Side-chain substitutions in a minibinder against a bacterial tetraphosphatase

The target was bis(5'-nucleosyl)-tetraphosphatase [asymmetrical] from Parachlamydiaceae.

Target sequence: MTDSTQLDLSYGVIPLQKKDGEWHVFLIQMLAGYWSFPKGHPDKGETDIQAAKRELFEETGLSISQILFPQPLEEHYEFQRSGWRIRKSVYYFVAEVTGQVALQPTEIQNGKWVLLSEAIQHVTFPEGKALCRQIIQLLSQR

Starting binder sequence: RQMPLSDLLDEVRRSLRELVAAGPGSDSGRAARAALAELERVAETQDEIEIRKTAYSLAVRHFGIDALYPFQD

In silico complex, binder last:
Amino acid sequence: MTDSTQLDLSYGVIPLQKKDGEWHVFLIQMLAGYWSFPKGHPDKGETDIQAAKRELFEETGLSISQILFPQPLEEHYEFQRSGWRIRKSVYYFVAEVTGQVALQPTEIQNGKWVLLSEAIQHVTFPEGKALCRQIIQLLSQR
Amino acid sequence: RQMPLSDLLDEVRRSLRELVAAGPGSDSGRAARAALAELERVAETQDEIEIRKTAYSLAVRHFGIDALYPFQD
């Protein structure tokens, strides 16, 4: 039987603010109950950064003020859907953000700022926890 | 973009029906049958947010947090 595999790509932002000398990250809780970073699929004609910025604003009301690293961070996972093996990749720009939080209630039930050093305890999936470790390491090397 | 509501419901229904079939008289089979009934009652409200929350909650309860991977859109 021929194996059916489909690639799925999303773009997002790991939203950071430095307050009183300490980095904080904004996490969202999806309707499904899990905590993660804002992301979504690109619209037709969008670049990766355009999609990331739009999804950040739509889901959280926040806007990028400064991209902190030239390379986005990545998470990857697989699942099955309708007889297809889906290979999901998400590319996150690590960025300082500005604006007032205004969550999109049709997709997001909650949001919170947490200390970056504590974010690993709040994000739900192992892939997100690995991103937390990478961000802490990258910021320590600046 | 969220999975369409109909696709979410079909996926959770399918999974719960398989649990029922695997052991209709077992505790897990009876719990799955009750979960199906609850899902259908909530679906009748036509409140999409509440229907989605219920479907996700039932998926986690019966299949664990890993059941949410397909819904991470």

All structures were computed, and every effect came from comparing predicted interfaces rather than from measurement.

The first mutant was K53L+Y69E+F71K+Q72N. Binder Tyr69 lay against target Tyr77, Phe125 and Glu127, hydrogen-bonding to the last, and Gln72 met target Tyr34, Tyr77 and Phe125. Lys53 and Phe71 only grazed the target. Introducing these substitutions decreased predicted affinity. No reliable pose emerged. A carboxylate near Glu127 may have been unfavorable, but no substitution was isolated.

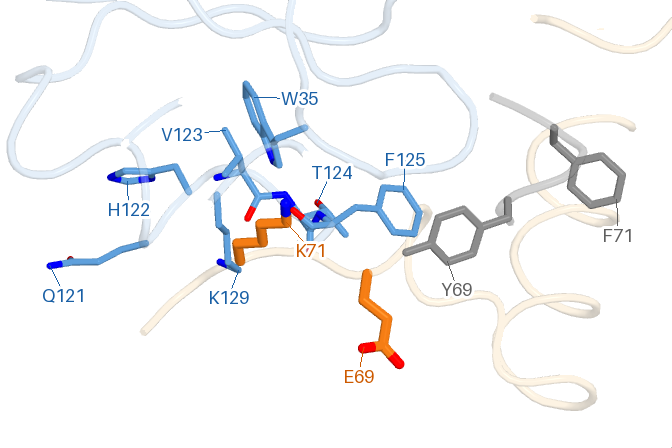
Y69E and F71K overlaid on the starting pose near target Trp35, Thr124 and Phe125, with old side chains gray, new ones orange and target residues blue. In every panel, a dashed line is a polar contact in that particular model; the text goes by what most predictions agree on, which may be fewer bonds.

I49Y+Y69I replaced the binder isoleucine touching target Leu31 and the tyrosine bonded to target Glu127. This mutant's predicted affinity was lower than the starting design's. Its placement was uncertain. Isoleucine could not supply the hydrogen bond, although extra bulk at 49 might also have mattered.

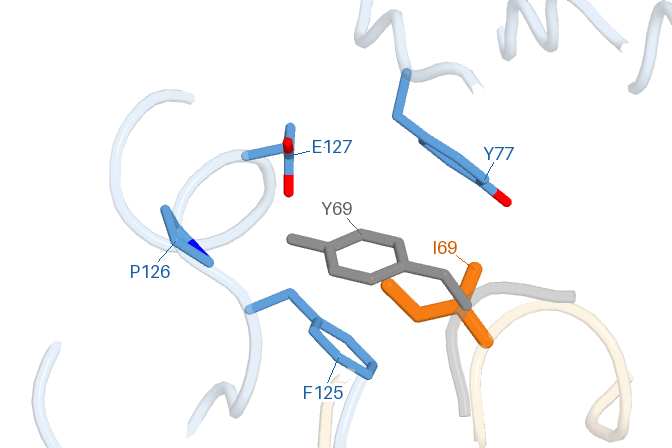
Y69I overlaid on the starting pose, with target Tyr77, Phe125 and Glu127.

R1E+Y69N changed Tyr69 along with binder Arg1, which formed a salt bridge with target Asp43 but also sat near target Arg54. Predicted binding went down. The complex could not be modelled confidently. Charge reversal beside Asp43 and the loss of the large ring were both plausible causes.

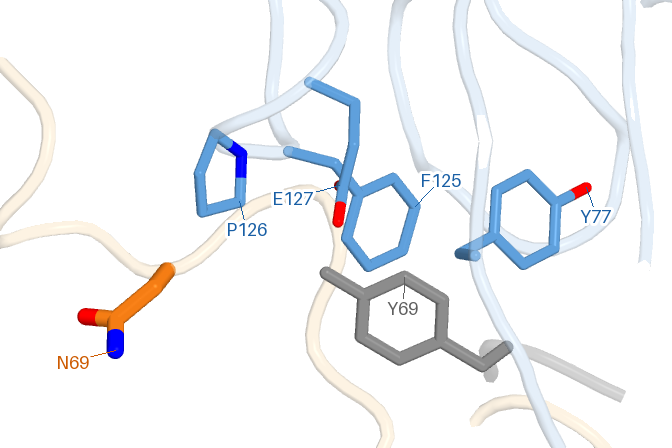
Y69N overlaid on the starting pose, with target Tyr77, Phe125 and Glu127.

D73R reversed the binder's C-terminal side-chain charge. Asp73 touched target His41 and paired with Lys88, close to the like-charged Asp8. The predicted outcome for target engagement was essentially no change, and the starting design was kept. Arg73 made a backbone hydrogen bond with Lys88 but no salt bridge. Binder Tyr69 gained contact with target Phe79 while binder Ile49 lost target Leu31, so gains and losses may have cancelled.

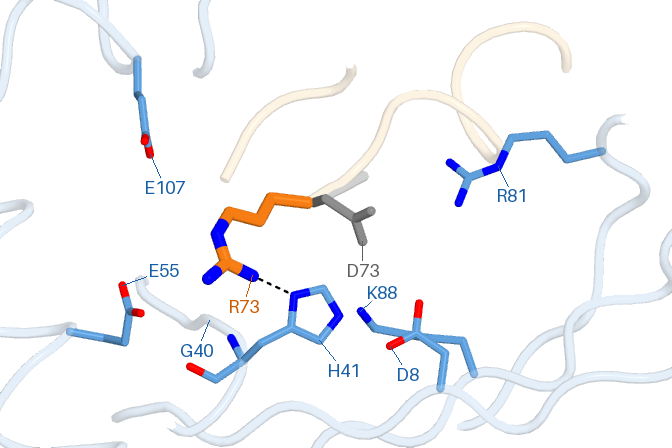
D73R with target Asp8, His41, Glu55, Lys88 and Glu107.

Q72M replaced the glutamine lying among target Tyr34, Tyr77 and Phe125. The predicted verdict for binding was a large improvement, and this became the working design. Met72 kept the same neighbors, and binder Asp73 gained hydrogen bonds to target Ser10 and His41. A flexible, nonpolar thioether probably suited the aromatic rings better than an amide, which is costly to strip of water.

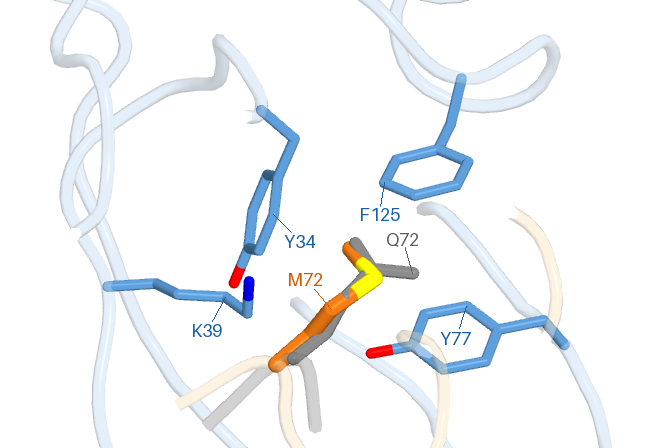
Q72M with target Tyr34, Lys39, Tyr77 and Phe125.

In K53L+I65S+P70S+D73E, the original binder residues respectively brushed target Leu31, touched Phe125, rested against Phe79, and bonded to Ser10, His41 and Lys88. Introducing the set sharply decreased predicted affinity. There was no dependable pose. The serines may have given up useful nonpolar contact with the phenylalanines, but the blame could not be apportioned.

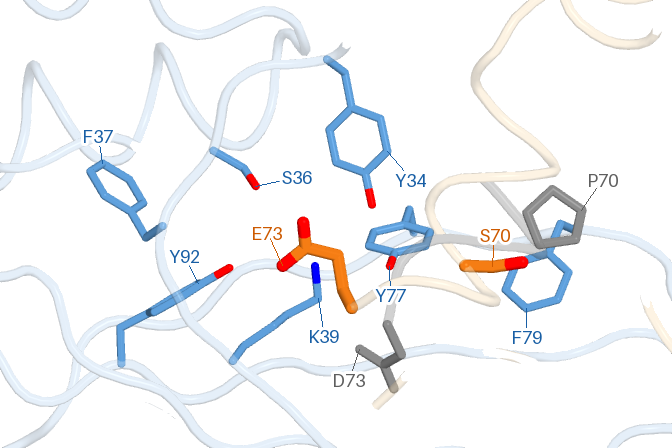
D73E and P70S overlaid on the working design's pose, with target Tyr34, Lys39, Tyr77 and Phe79.

Q2E altered a binder glutamine that hydrogen-bonded to the backbone of target Thr106 and leaned against Glu107. Predicted affinity was lower than the working design's. Glu2 still touched Glu107, but the hydrogen bond disappeared. The likely reason was that a carboxylate lacks the amide's donor and brings negative charge next to an acid.

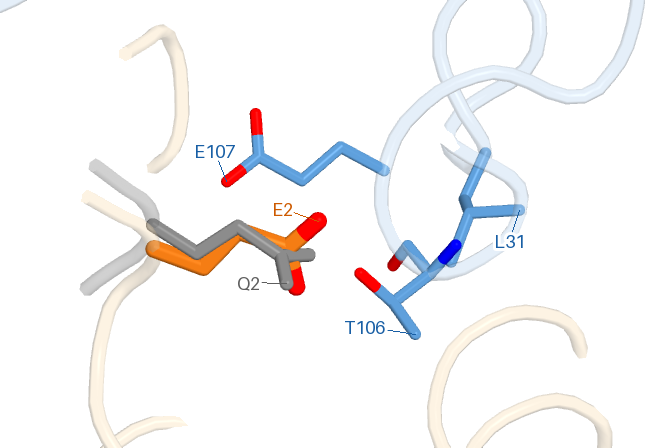
Q2E with target Leu31, Thr106 and Glu107.

D73R was then made in the Met72 background, where Asp73 hydrogen-bonded to target Ser10 and His41 and paired with Lys88, still near Asp8. Predicted binding went up, and the substitution was carried forward. Arg73 formed backbone hydrogen bonds with Ser10 and Lys88 and salt bridges with target Glu59 and Glu107. Those bridges had been absent with Gln72, so methionine perhaps seated the tail where arginine could reach the acids. The effect of a substitution depended on its neighbor.

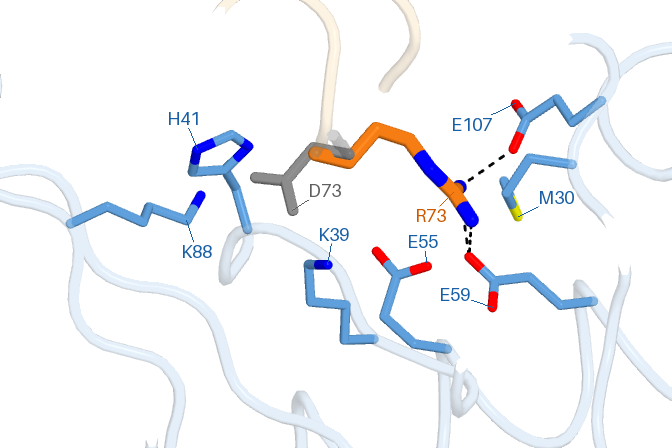
D73R with target Lys39, Glu55, Glu59, Lys88 and Glu107.

K53R+Y56F+L68I+R73M changed that arginine together with binder Lys53, Tyr56 and Leu68, which between them covered target Leu31 and Ala32. The predicted outcome for engagement was a heavy loss. No convincing arrangement was found. Methionine could not form the salt bridges, a plausible cause, though the more conservative substitutions might have contributed.

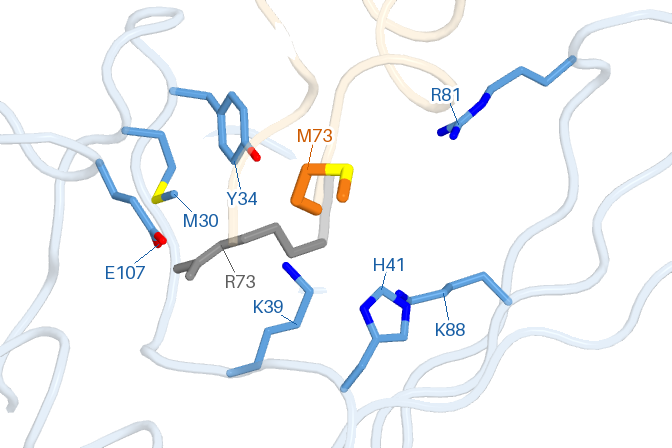
R73M with target Lys39, His41, Lys88 and Glu107.

Y69F removed only the hydroxyl from binder Tyr69, which now contacted target Tyr77, Phe79 and Phe125 and hydrogen-bonded to Glu127. The predicted verdict was severe impairment. Phe69 retained the aromatic contacts but lost Glu127, and binder Ile65 lost target Thr124. Filling this space was apparently not enough without a polar partner for the glutamate.

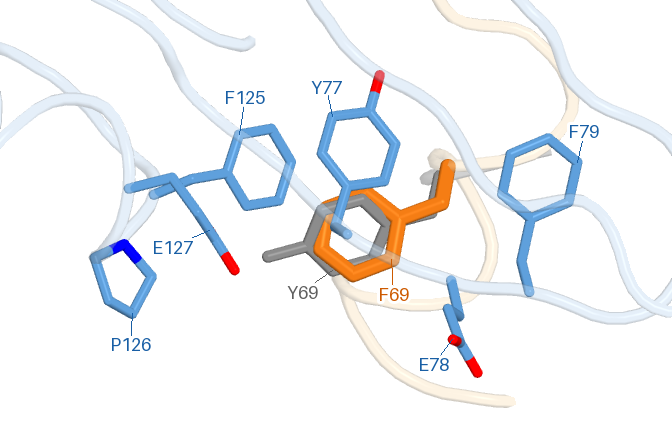
Y69F with target Tyr77, Phe79, Phe125 and Glu127.

M72N replaced the methionine nestled among target Tyr34, Tyr77 and Phe125. Introducing it greatly decreased predicted affinity. The binder had no well-defined position. Asparagine is short and polar, and its showing, like glutamine's, suggested that these rings preferred a long nonpolar side chain.

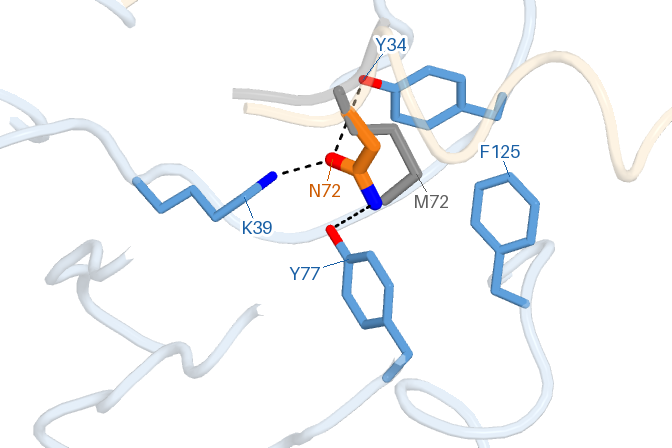
M72N with target Tyr34, Lys39, Tyr77 and Phe125.

S15L+Y69R changed binder Ser15, which had no persistent target contact, and Tyr69, with its aromatic neighbors and hydrogen bond to target Glu127. Predicted affinity was higher, and both substitutions entered the working design. Arg69 lay along target Tyr77, Phe79 and Phe125 and formed a salt bridge with Glu127. Like tyrosine, arginine offered both reach and a donor, which the other replacements had not combined. Leu15 stayed off the interface, but an indirect contribution could not be excluded.

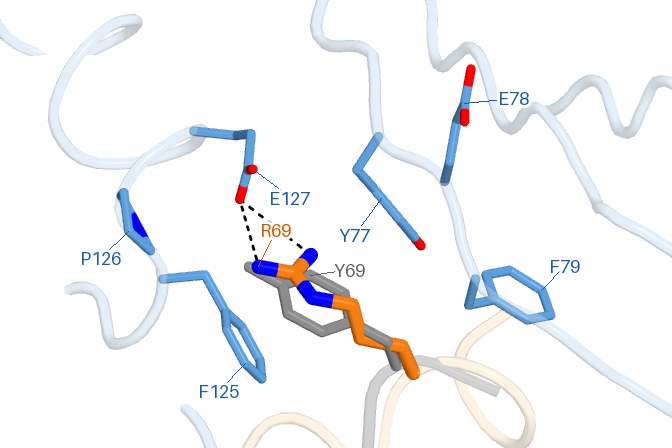
Y69R with target Tyr77, Phe79, Phe125 and Glu127.

P70Q replaced the binder proline resting against target Phe79. Predicted binding went down. Gln70 kept that contact and even added contact and a backbone hydrogen bond with target Arg81, so the contacts did not explain the result. Proline's rigidity may have helped shape the binder's tail.

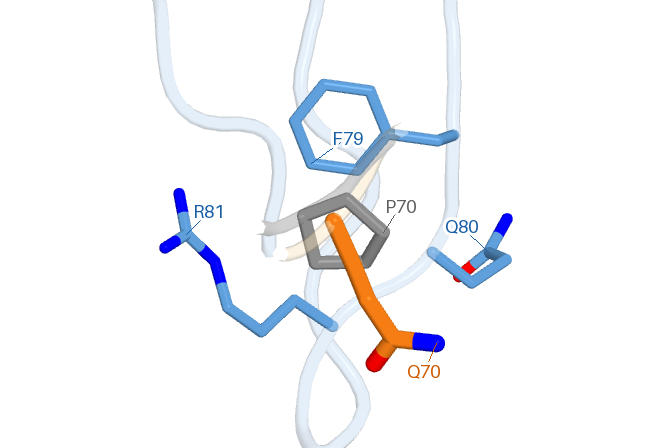
P70Q with target Phe79, Gln80 and Arg81.

K53F+D66T+L68F+R73Q changed binder Lys53 and Asp66, both marginal contacts, Leu68, which touched target Ala32, and Arg73, which bridged to target Glu59 and Glu107. The predicted outcome for engagement was a large loss. The pose was unresolved. Losing the charge at 73 or crowding from the new rings could have been responsible.

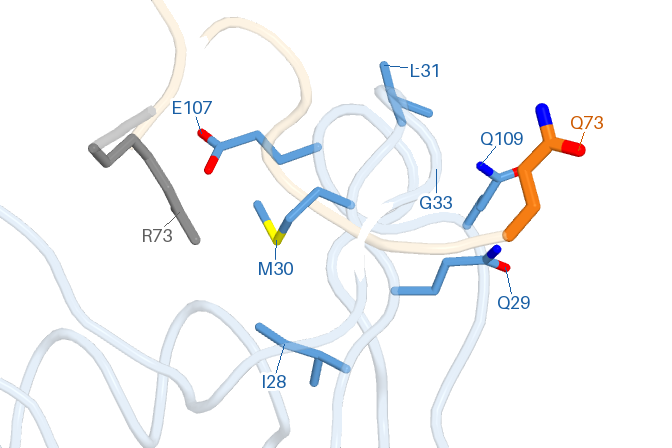
R73Q overlaid on the working design's pose, with target Met30, Leu31, Glu107 and Gln109.

I49S shortened the binder side chain lying against target Leu31. The predicted verdict was a major impairment. Ser49 made no lasting target contact, and although binder Lys53 now settled against Leu31, this did not compensate. The leucine probably needed a substantial hydrophobic partner at 49.

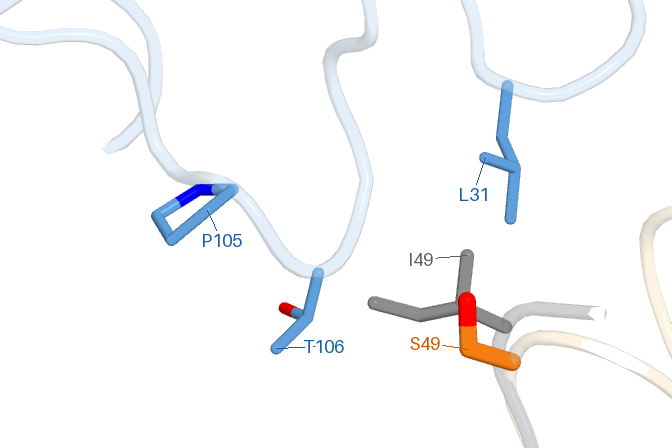
I49S with target Leu31, Pro105 and Thr106.

V42I+A59L+H62F+R73K changed binder Val42, Ala59 and His62, none in steady contact with the target, and Arg73, paired with target Glu59 and Glu107. Introducing them increased predicted affinity, and all were kept. Lys73 preserved those salt bridges and the backbone bonds to target Ser10 and Lys88, while adding a bridge to Glu55 and contact with Gly40. Binder Ile49 gained target Thr106, and binder Lys53 closed on target Leu31 and Gln109. Lysine's compact charged tip may have fitted the acids better, or the other substitutions, still off the interface, may have adjusted the binder's helices.

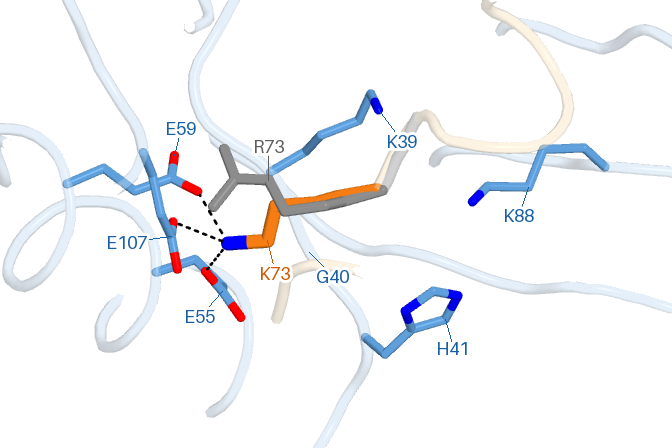
R73K with target Gly40, Glu55, Glu59, Lys88 and Glu107.

K73F replaced the lysine paired with target Glu55, Glu59 and Glu107. Predicted affinity was lower than the working design's. Phe73 only skimmed target Ser10, Tyr34, Lys39, Gly40 and His41, and the salt bridges and backbone bonds were gone. An uncharged ring presumably offered this polar site little.

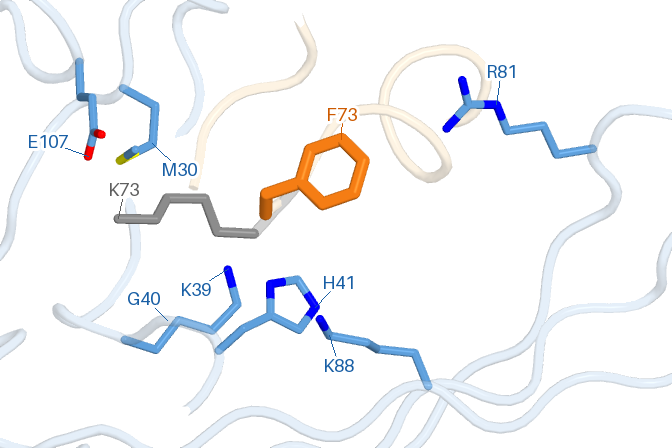
K73F with target Lys39, Gly40, His41 and Glu107.

Y56T replaced the binder tyrosine spanning target Leu31 and Ala32. Predicted binding went down. Thr56 reached only Ala32, and a new contact between binder Leu68 and target Tyr34 did not make up the difference. Threonine was probably too small to cover Leu31.

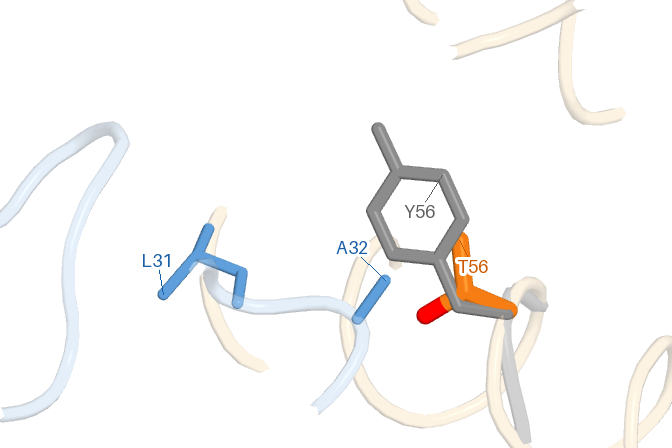
Y56T with target Leu31 and Ala32.

The best design overall was therefore S15L+V42I+A59L+H62F+Y69R+Q72M+D73K. It had a confidently modelled interface and was predicted to bind far better than the starting design.

Final binder sequence: RQMPLSDLLDEVRRLLRELVAAGPGSDSGRAARAALAELERIAETQDEIEIRKTAYSLLVRFFGIDALRPFMK

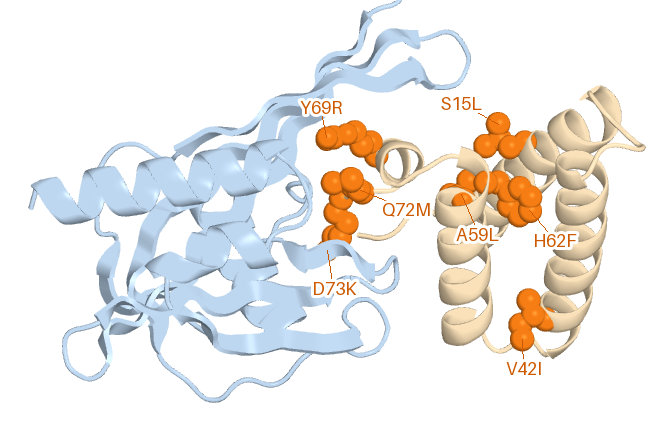
The final complex, with the target pale blue, the binder pale orange and side chains that differ from the start shown as orange spheres.

The predictions favored a binder anchored through its C-terminal residues. Position 72 needed a long nonpolar side chain, methionine, beside target Tyr34 and Phe125. Position 69 needed one that could lie along target Tyr77, Phe79 and Phe125 and also bond to Glu127, as tyrosine and arginine did. With Met72 present, position 73 favored a positive charge among target Glu55, Glu59 and Glu107, with lysine in the best design.

In support, the predictions favored keeping binder Ile49 and Tyr56 over target Leu31, Pro70 against target Phe79, and Gln2 bonded to the target's Thr106 backbone. They argued against amides at 72, a purely nonpolar residue at 69, an uncharged ring at 73, an acid at 2, glutamine in place of Pro70, and small polar residues at 49 or 56.